# What a Nanobody Needs to Grip Acyl Carrier Protein

Target, bacterial acyl carrier protein: MTTANVEQKVKNIIADQLGVGEDEIKITSSFIEDLGADSLDIVELVMAMEEEFEVEIPDEEAENIKTVQDAVNYITTHKK

Starting binder, a nanobody: EVQLVESGGGLVQPGGSLRLSCAASGRTFSVEAYGWFRQAPGKGRELVASIRVESGRTYYPDSVEGRFTISRDNAKRMVYLQMNSLRAEDTAVYYCAAIELLGPYSRKTYWGQGTQVTVSS

Structure prediction before any mutation:
């Protein structure tokens, strides 16, 4: 799965979970500061990404996922 | 510190139902959400339901939506998972989880020891 494919799927998940338009989501967007997520939204986003990509995101790693880029990087590095 | 103990697992026929229970104890006032996860042999642990403590908002992945229902009884400090229309692919160890928020992006997740659910024809 390519990085661009991962990016598109991550944006789809964010759009669904946060109720934002896909055109509002940039790779550099911060979940809280730019996309209006609260802390529990982040928990749910992480859980949704774990399910979609079949990866584990431990608490220690999840706290480093603050932007769309961070999510894409983690998934690209850790998926099979 | 939060302790979680699951119960209610067992053997059930396809199409059957089970209700899992999770007893929470310890410093549960800091818990912001609870979840149920499952892990089948050779697979990673996956979320099947979550519930926010304050709002009651729930989340389910597509694989179980419409079949599983998470609920809580705050007075009894219990979290439940009602599983209906069970299928062979639902066979797994099911874990209760409690989520404490430590910061905007930081959390601590507490896990129970799990309860086995086996769906076999």
């Amino acid at each position: 799965m390519t990085t661009a494919n991962v990016e598109q799927k991550v944006k789809n998940i964010i759009a669904d979970q946060l109720g934002v338009g896909e055109d509002e989501i940039k790779i550099t967007s911060s979940f809280i500061e730019d996309l209006g997520a609260d802390s529990l939204d982040i928990v749910e986003l992480v859980m949704a990404m774990e399910e979609e990509f079949e990866v584990e995101i431990p608490d220690e790693e999840a706290e480093n996922i603050k932007t769309v880029q961070d999510a894409v990087n983690y998934i690209t590095t850790h998926k099979k | 510190e939060v302790q979680l103990v699951e119960s209610g697992g067992g053997l059930v026929q396809p199409g059957g139902s089970l209700r899992l229970s999770c007893a929470a104890s310890g410093r549960t006032f800091s818990v912001e959400a609870y979840g149920w996860f499952r892990q089948a042999p050779g697979k990673g642990r996956e979320l099947v339901a979550s519930i926010r403590v304050e709002s009651g908002r729930t989340y389910y992945p597509d694989s179980v939506e419409g079949r599983f229902t998470i609920s809580r009884d705050n007075a009894k400090r219990m979290v439940y998972l009602q599983m209906n229309s069970l299928r062979a692919e639902d066979t797994a160890v099911y874990y209760c989880a409690a989520i404490e928020l430590l910061g905007p992006y930081s959390r601590k997740t507490y896990w129970g020891q799990g309860t086995q659910v086996t769906v076999s024809s």

Every structure and every outcome below was computed by structure prediction; none was measured in a laboratory.

## 1. Gly103Ser

The first edit, Gly103Ser, fell in CDR3 of the binder (residues are counted straight along each chain, not by an antibody scheme). It was predicted to be deleterious, so the starting design remained the running best. Gly103 had made only a loose approach to the target's Ser39. With serine there, the model no longer placed the binder reliably, so there were no new contacts to read. One inference is that this stretch of the loop has little tolerance for a side chain, since glycine has none and is unusually flexible.

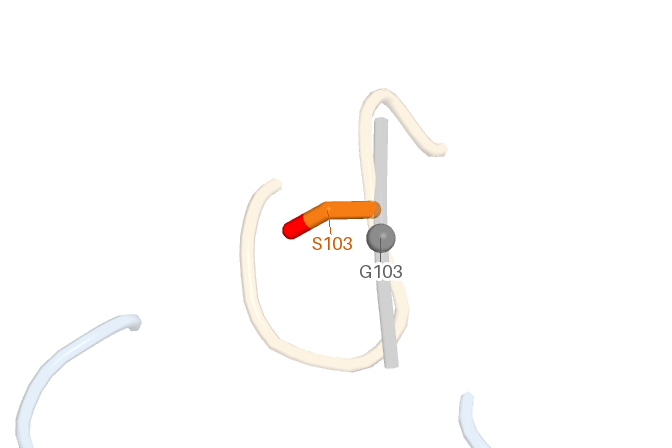
Close-up of Gly103Ser, with the old side chain in gray and the new one in orange; no target residue (these are drawn in blue) is close enough to appear. Dashes in these pictures mark polar contacts in a single prediction; only those that persist from model to model count as bonds in the text.

## 2. Ala33Met/Leu101Ile

This round joined Ala33Met in CDR1 to Leu101Ile in CDR3. Together the edits were predicted to be strongly beneficial against the running best, and both were carried forward. Ala33 had only skirted the target's Leu40, whereas Met33 packed against Leu40 and Glu44. Ile101 kept the contacts Leu101 had made with the target's Ser39 and Leu40. Elsewhere, the binder's Tyr59 gained a hydrogen bond to Glu51, and the backbone of Gly103 gained one to Ser39. A longer, greasy side chain at position 33 probably buries more surface, but the round did not separate the two edits.

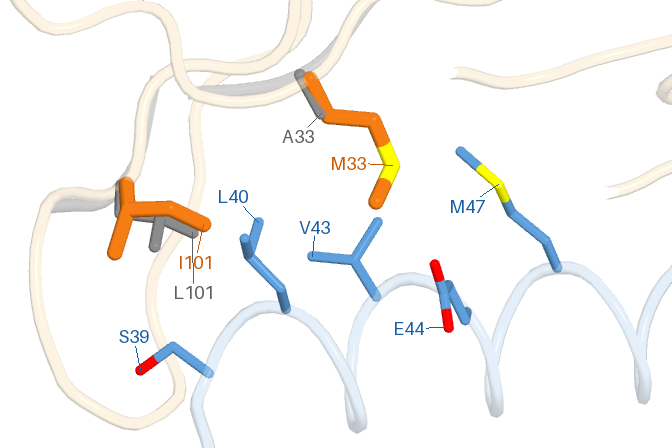
Close-up of Ala33Met and Leu101Ile beside the target's Ser39, Leu40, Val43, Glu44 and Met47.

## 3. Arg57Asn/Ile101Met

Arg57Asn, in CDR2, was tried with Ile101Met, in CDR3. The pair was predicted to be strongly deleterious, and the running best stood. Arg57 had formed a salt bridge with the target's Glu44; Asn57 held no steady contact. Met101 still touched Ser39 and Leu40 and added Val43. Around them, the binder lost Tyr59's hydrogen bond to Glu51 and the backbone hydrogen bonds from Gly103 and Pro104 to Ser39, while its own Glu46 came near Glu51, like charge facing like. Some new packing, by Tyr59 on Gln17 and Ile99 on Met47, did not make up for this. Asparagine carries no charge and cannot replace arginine's salt bridge, which may be part of the cost, though Ile101Met could have contributed.

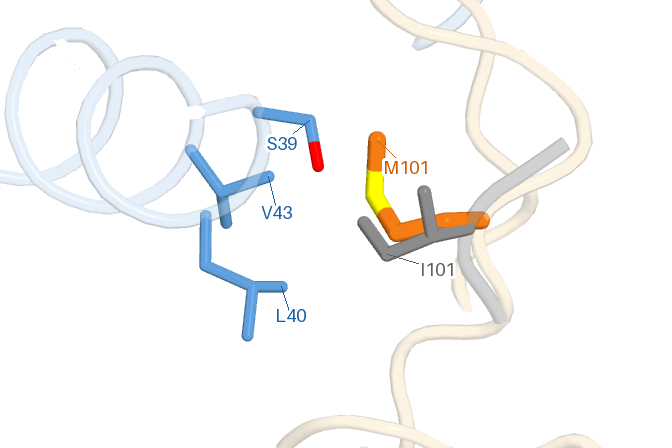
Close-up of Ile101Met near the target's Ser39, Leu40 and Val43.

## 4. Pro104Val

Next came a single CDR3 edit, Pro104Val. The prediction was deleterious, and the edit was dropped. Position 104 kept its backbone hydrogen bond to the target's Ser39, and the valine side chain packed against Ile32 as well. The losses were next door: the backbone hydrogen bond from Gly103 to Ser39, and two hydrogen bonds made by Tyr105, one to Ser30 and one to the backbone of Ile32. A little extra hydrophobic contact probably did not repay those polar ones.

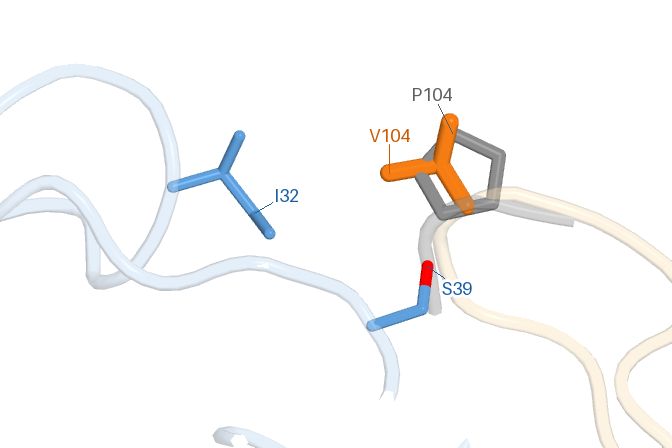
Close-up of Pro104Val with the target's Ile32 and Ser39.

## 5. Ser106Tyr

Ser106Tyr replaced a small CDR3 side chain with a large aromatic one. It was predicted to be deleterious, leaving the running best unchanged. Ser106 had made a hydrogen bond to the target's Glu63; Tyr106 packed against Glu63 without one. Three other contacts disappeared: Tyr59's hydrogen bond to Glu51, Tyr105's to the backbone of Ile32, and Arg107's packing on Val43. Met33 gained packing on Val43. The likeliest reading is that tyrosine's bulk disturbed a spot that suited a small polar group.

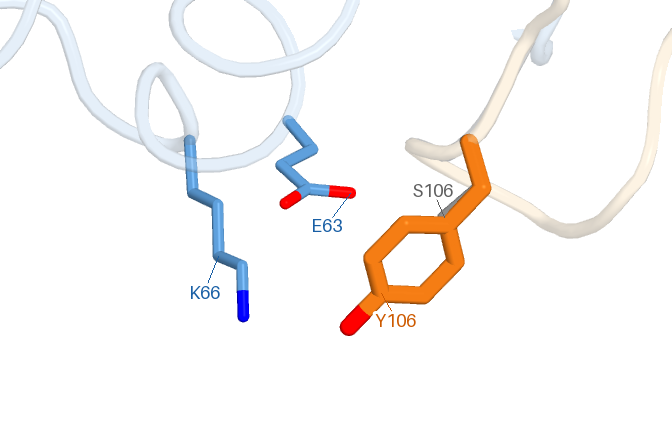
Close-up of Ser106Tyr with the target's Glu63 and Lys66.

## 6. Tyr59Lys/Lys108Asp

Two edits that changed charge were made together: Tyr59Lys in CDR2 and Lys108Asp in CDR3. Their combined effect was predicted to be neutral, and neither was kept. Tyr59 had given a hydrogen bond to the target's Glu51. Lys59 turned to other partners, with a hydrogen bond to Gln17 and both packing and a salt bridge with Glu44. Lys108 had sat loosely by Asp59, and Asp108 put a second negative charge beside it. The binder's Glu46 also drew close to Glu51. Attraction gained at one end and repulsion added at the other may have cancelled, but only separate edits could show that.

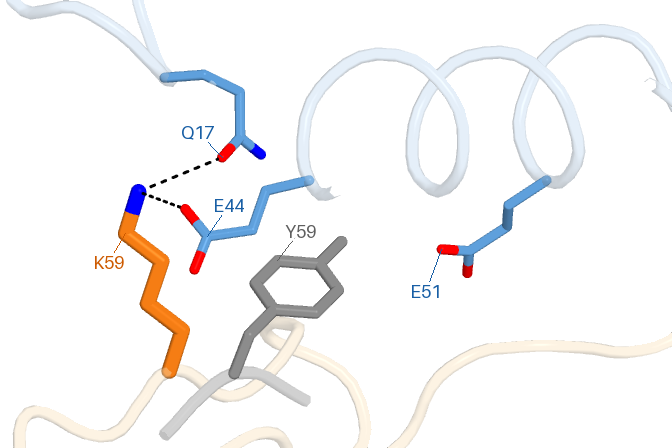
Close-up of Tyr59Lys near the target's Gln17, Glu44 and Glu51.

## 7. Tyr105Asn/Ser106Tyr

Here Ser106Tyr returned, now alongside its CDR3 neighbor Tyr105Asn. The double edit was predicted to be strongly deleterious and was set aside. Tyr105 had been one of the busiest residues in the interface: it made hydrogen bonds to the target's Ser30 and to the backbone of Ile32, and packed on Ile32, Ile42 and Lys66. Ser106 had its hydrogen bond to Glu63. The variant's binding position could not be predicted with confidence, so its contacts cannot be compared. Ser106Tyr alone had a smaller predicted penalty, which suggests that losing the tyrosine ring at 105 added to the harm.

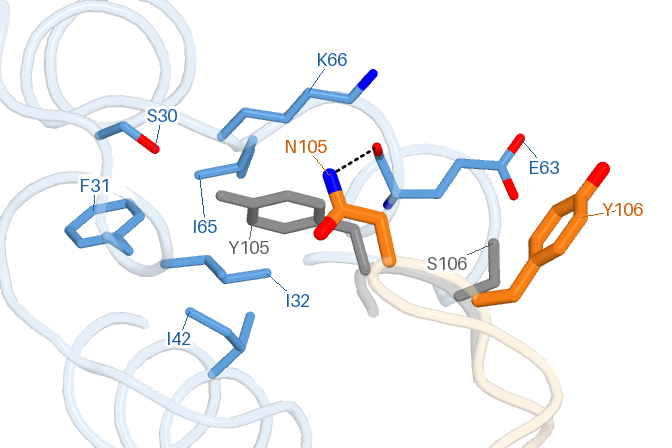
Close-up of Tyr105Asn and Ser106Tyr with the target's Ser30, Phe31, Ile32, Ile42, Glu63, Ile65 and Lys66.

## 8. Thr109Asp

Thr109Asp changed one residue near the end of CDR3. Strongly deleterious was the prediction, and the running best held. Thr109 had bonded twice to the target's Asp59, through its backbone and through its side chain. With aspartate in its place, the model found no dependable placement on the target. The chemistry offers a simple inference: two negatively charged side chains repel each other where threonine's neutral hydroxyl had been welcome.

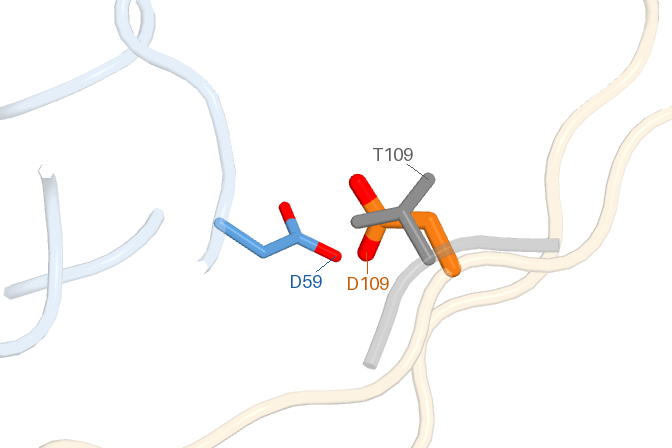
Close-up of Thr109Asp facing the target's Asp59.

## 9. Ile99Glu/Gly103Thr

Both edits of this round lay in CDR3: Ile99Glu and Gly103Thr. As a pair they were predicted to be strongly deleterious, and neither went forward. Ile99 had packed on the target's Val43, and the backbone of Gly103 had made a hydrogen bond to Ser39. The variant gave no trustworthy complex to inspect. A charged glutamate is a poor match for a hydrophobic neighbor such as Val43, which probably hurt. Gly103 had also fared badly when changed to serine, so the blame cannot be assigned to one edit.

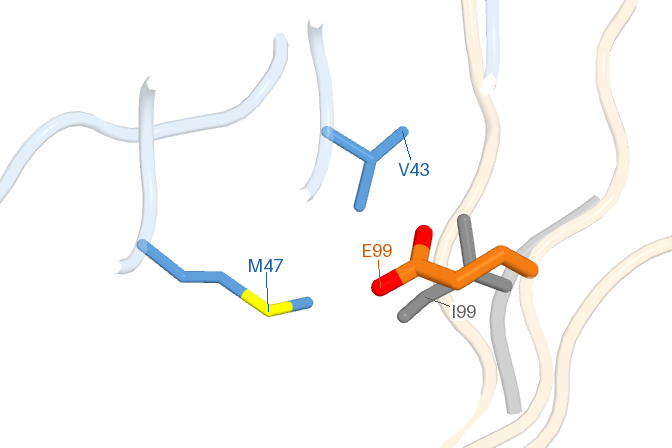
Close-up of Ile99Glu with the target's Val43 and Met47.

## 10. Arg52Ile

Arg52Ile swapped a charged CDR2 side chain for a hydrophobic one. The edit was predicted to be beneficial and became part of the running best. This may surprise, because Arg52 had formed salt bridges with the target's Asp38, Asp41 and Glu44 while packing on Leu40. Ile52 kept only the Leu40 contact. Met33 now packed on Val43 and Met47, while the binder's Glu32 and Ile101 lost their packing on Leu40. Perhaps isoleucine suits Leu40 better because it need not shed the water that surrounds a charged group.

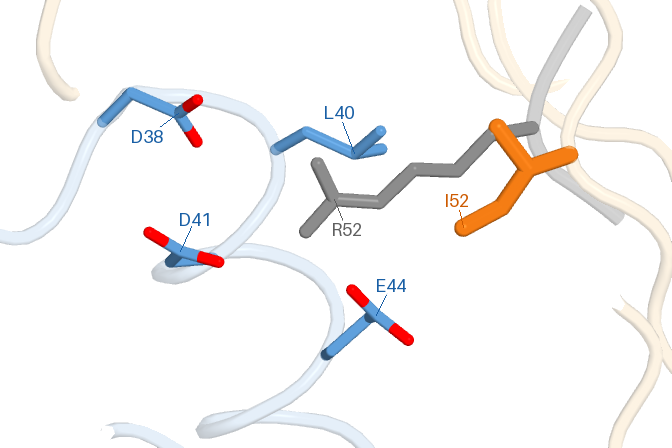
Close-up of Arg52Ile with the target's Asp38, Leu40, Asp41 and Glu44.

## 11. Ser30Gly/Ser50Asn

Ser30Gly in CDR1 and Ser50Asn in CDR2 were introduced together. The model predicted the combination to be beneficial, and both edits joined the running best. Position 30 had no steady contact with the target before or after. Ser50 had hardly reached the target's Met47, but Asn50 packed against it. The larger side chain at 50 offers a visible reason for the gain, although an indirect effect of glycine at 30 cannot be excluded.

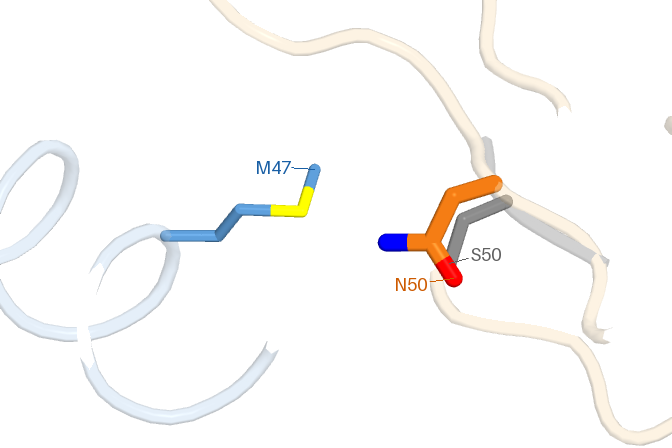
Close-up of Ser50Asn with the target's Met47.

## 12. Phe29Asp

Phe29Asp put a negative charge in CDR1, away from the target. It was predicted to be deleterious and was not kept. Neither Phe29 nor Asp29 held a steady contact with the target, so the interface does not explain the result. Phe29 may instead help to support its own loop, a role that a charged side chain would fill poorly.

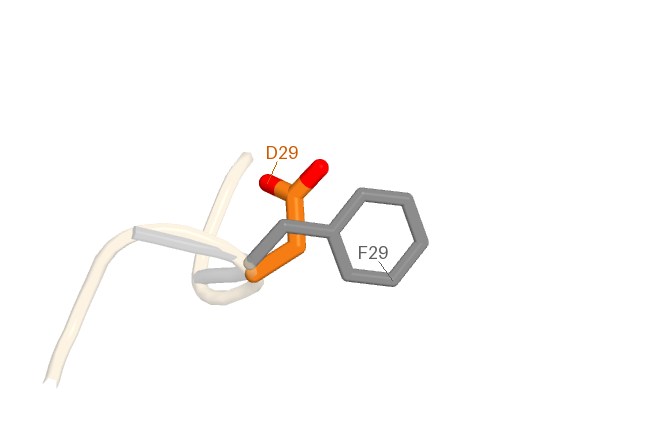
Close-up of Phe29Asp, with no target residue close enough to be drawn.

## 13. Ser106Thr

Ser106Thr was a gentler change at a position already tested with tyrosine. It was predicted to be neutral, and the running best kept its serine. Thr106 preserved the hydrogen bond to the target's Glu63 but lost the packing on it. Nearby, Arg107 gained packing on Val46, and Tyr105 lost a hydrogen bond to the backbone of Lys66. Threonine is still small and still has a hydroxyl group, which probably explains why so little changed.

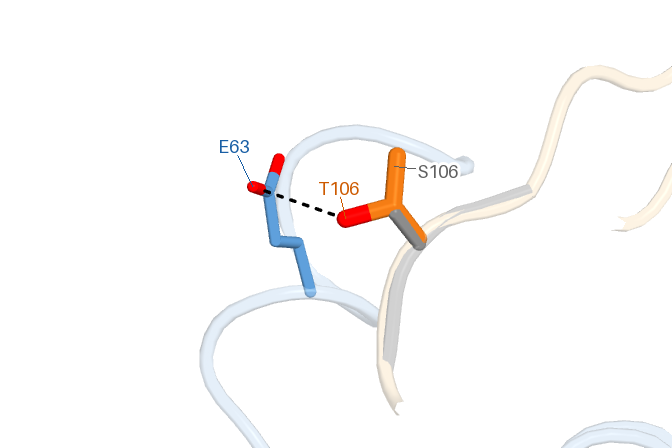
Close-up of Ser106Thr with the target's Glu63.

## 14. Glu32Trp/Ser106Tyr

Glu32Trp, in CDR1, was paired with another appearance of Ser106Tyr. The pair was predicted to be strongly deleterious, and the running best stayed in place. Glu32 had lain only loosely against the target's Leu40, while Ser106 had both bonded to and packed on Glu63. No reliable complex emerged for the variant. Ser106Tyr had been deleterious by itself in an earlier background, so it probably did some of the damage; tryptophan's large ring may have done the rest.

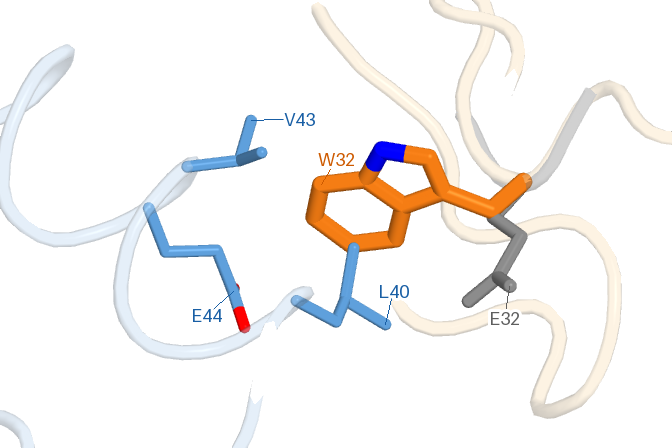
Close-up of Glu32Trp, laid onto the earlier design's pose, near the target's Leu40, Val43 and Glu44.

## 15. Glu32Asp/Ile101Asn

This round combined Glu32Asp in CDR1 with Ile101Asn in CDR3. The prediction for the two was strongly deleterious, and both were discarded. Neither original residue had gripped firmly: Glu32 was loosely placed by the target's Leu40, and Ile101 by Ser39 and Val43. The variant could not be docked with any assurance. Glu32Asp keeps the charge and shortens the side chain, whereas Ile101Asn trades a hydrophobic group for a polar one. The second is the larger chemical change and the likelier cause, but this was not isolated.

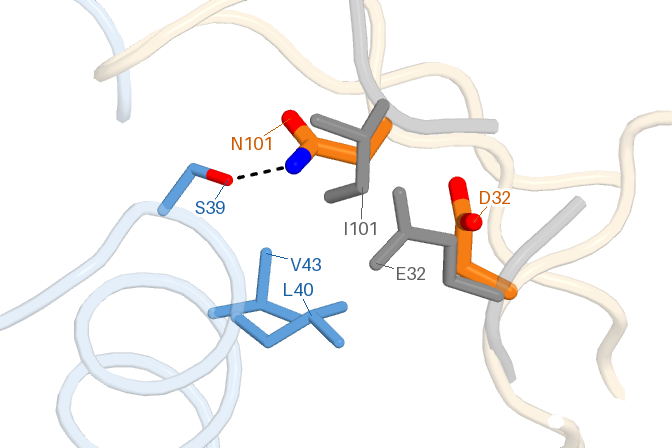
Close-up of Ile101Asn and Glu32Asp with the target's Ser39, Leu40 and Val43.

## 16. Ile52Phe/Thr109Tyr

Ile52Phe in CDR2 and Thr109Tyr in CDR3 each brought in an aromatic ring. Together they were predicted to be strongly deleterious, so the running best was retained. Ile52 had packed on the target's Leu40, and Thr109 had held Asp59 with its backbone and side chain. The model offered no settled arrangement for the variant. Added bulk at either site may be to blame, and the round cannot say which mattered more.

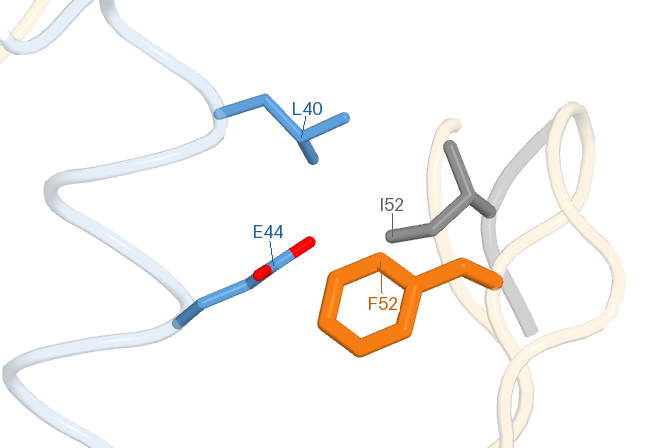
Close-up of Ile52Phe with the target's Leu40 and Glu44.

## The final design

The overall best was the running best from round 11, carrying Ser30Gly, Ala33Met, Ser50Asn, Arg52Ile and Leu101Ile. Against the starting design, it was predicted to be strongly beneficial.

Final binder: EVQLVESGGGLVQPGGSLRLSCAASGRTFGVEMYGWFRQAPGKGRELVANIIVESGRTYYPDSVEGRFTISRDNAKRMVYLQMNSLRAEDTAVYYCAAIEILGPYSRKTYWGQGTQVTVSS

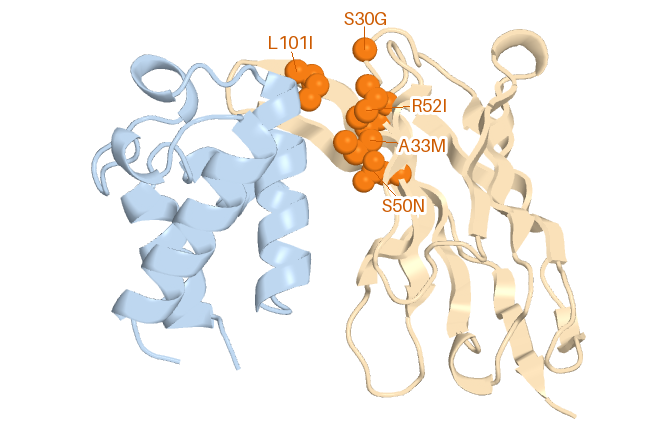
The whole final complex, with the target in pale blue, the binder in pale orange, and the side chains that differ from the start as orange spheres.

## What this target wants from a binder

The predictions favor a hydrophobic center. Met33, Asn50 and Ile99 packed around the target's Val43 and Met47, and Ile52 covered Leu40. Position 52 did better with isoleucine than with arginine, despite the salt bridges given up. Position 99 appears to want a hydrophobic side chain, though glutamate was tested there only alongside another edit. The same caution applies to position 101, where methionine and asparagine each arrived with a partner.

Around that center, CDR3 supplies precise polar contacts. Position 106 favors a small side chain with a hydroxyl group: serine and threonine were about equal, and tyrosine was worse. Thr109 suits Asp59, where aspartate failed badly. Tyr105 combines packing with hydrogen bonds and looks worth keeping. Gly103 and Pro104 both meet Ser39 through their backbones, and no replacement tried at either was favored.

The target's surface is rich in acidic residues, so new negative charges facing it are a risk. A positive charge can help, as Arg57 may do with Glu44, but position 52 shows that a salt bridge is not always worth its place. Finally, a residue without target contacts is not free to change: Phe29 touched nothing on the target, yet its replacement by aspartate was disfavored.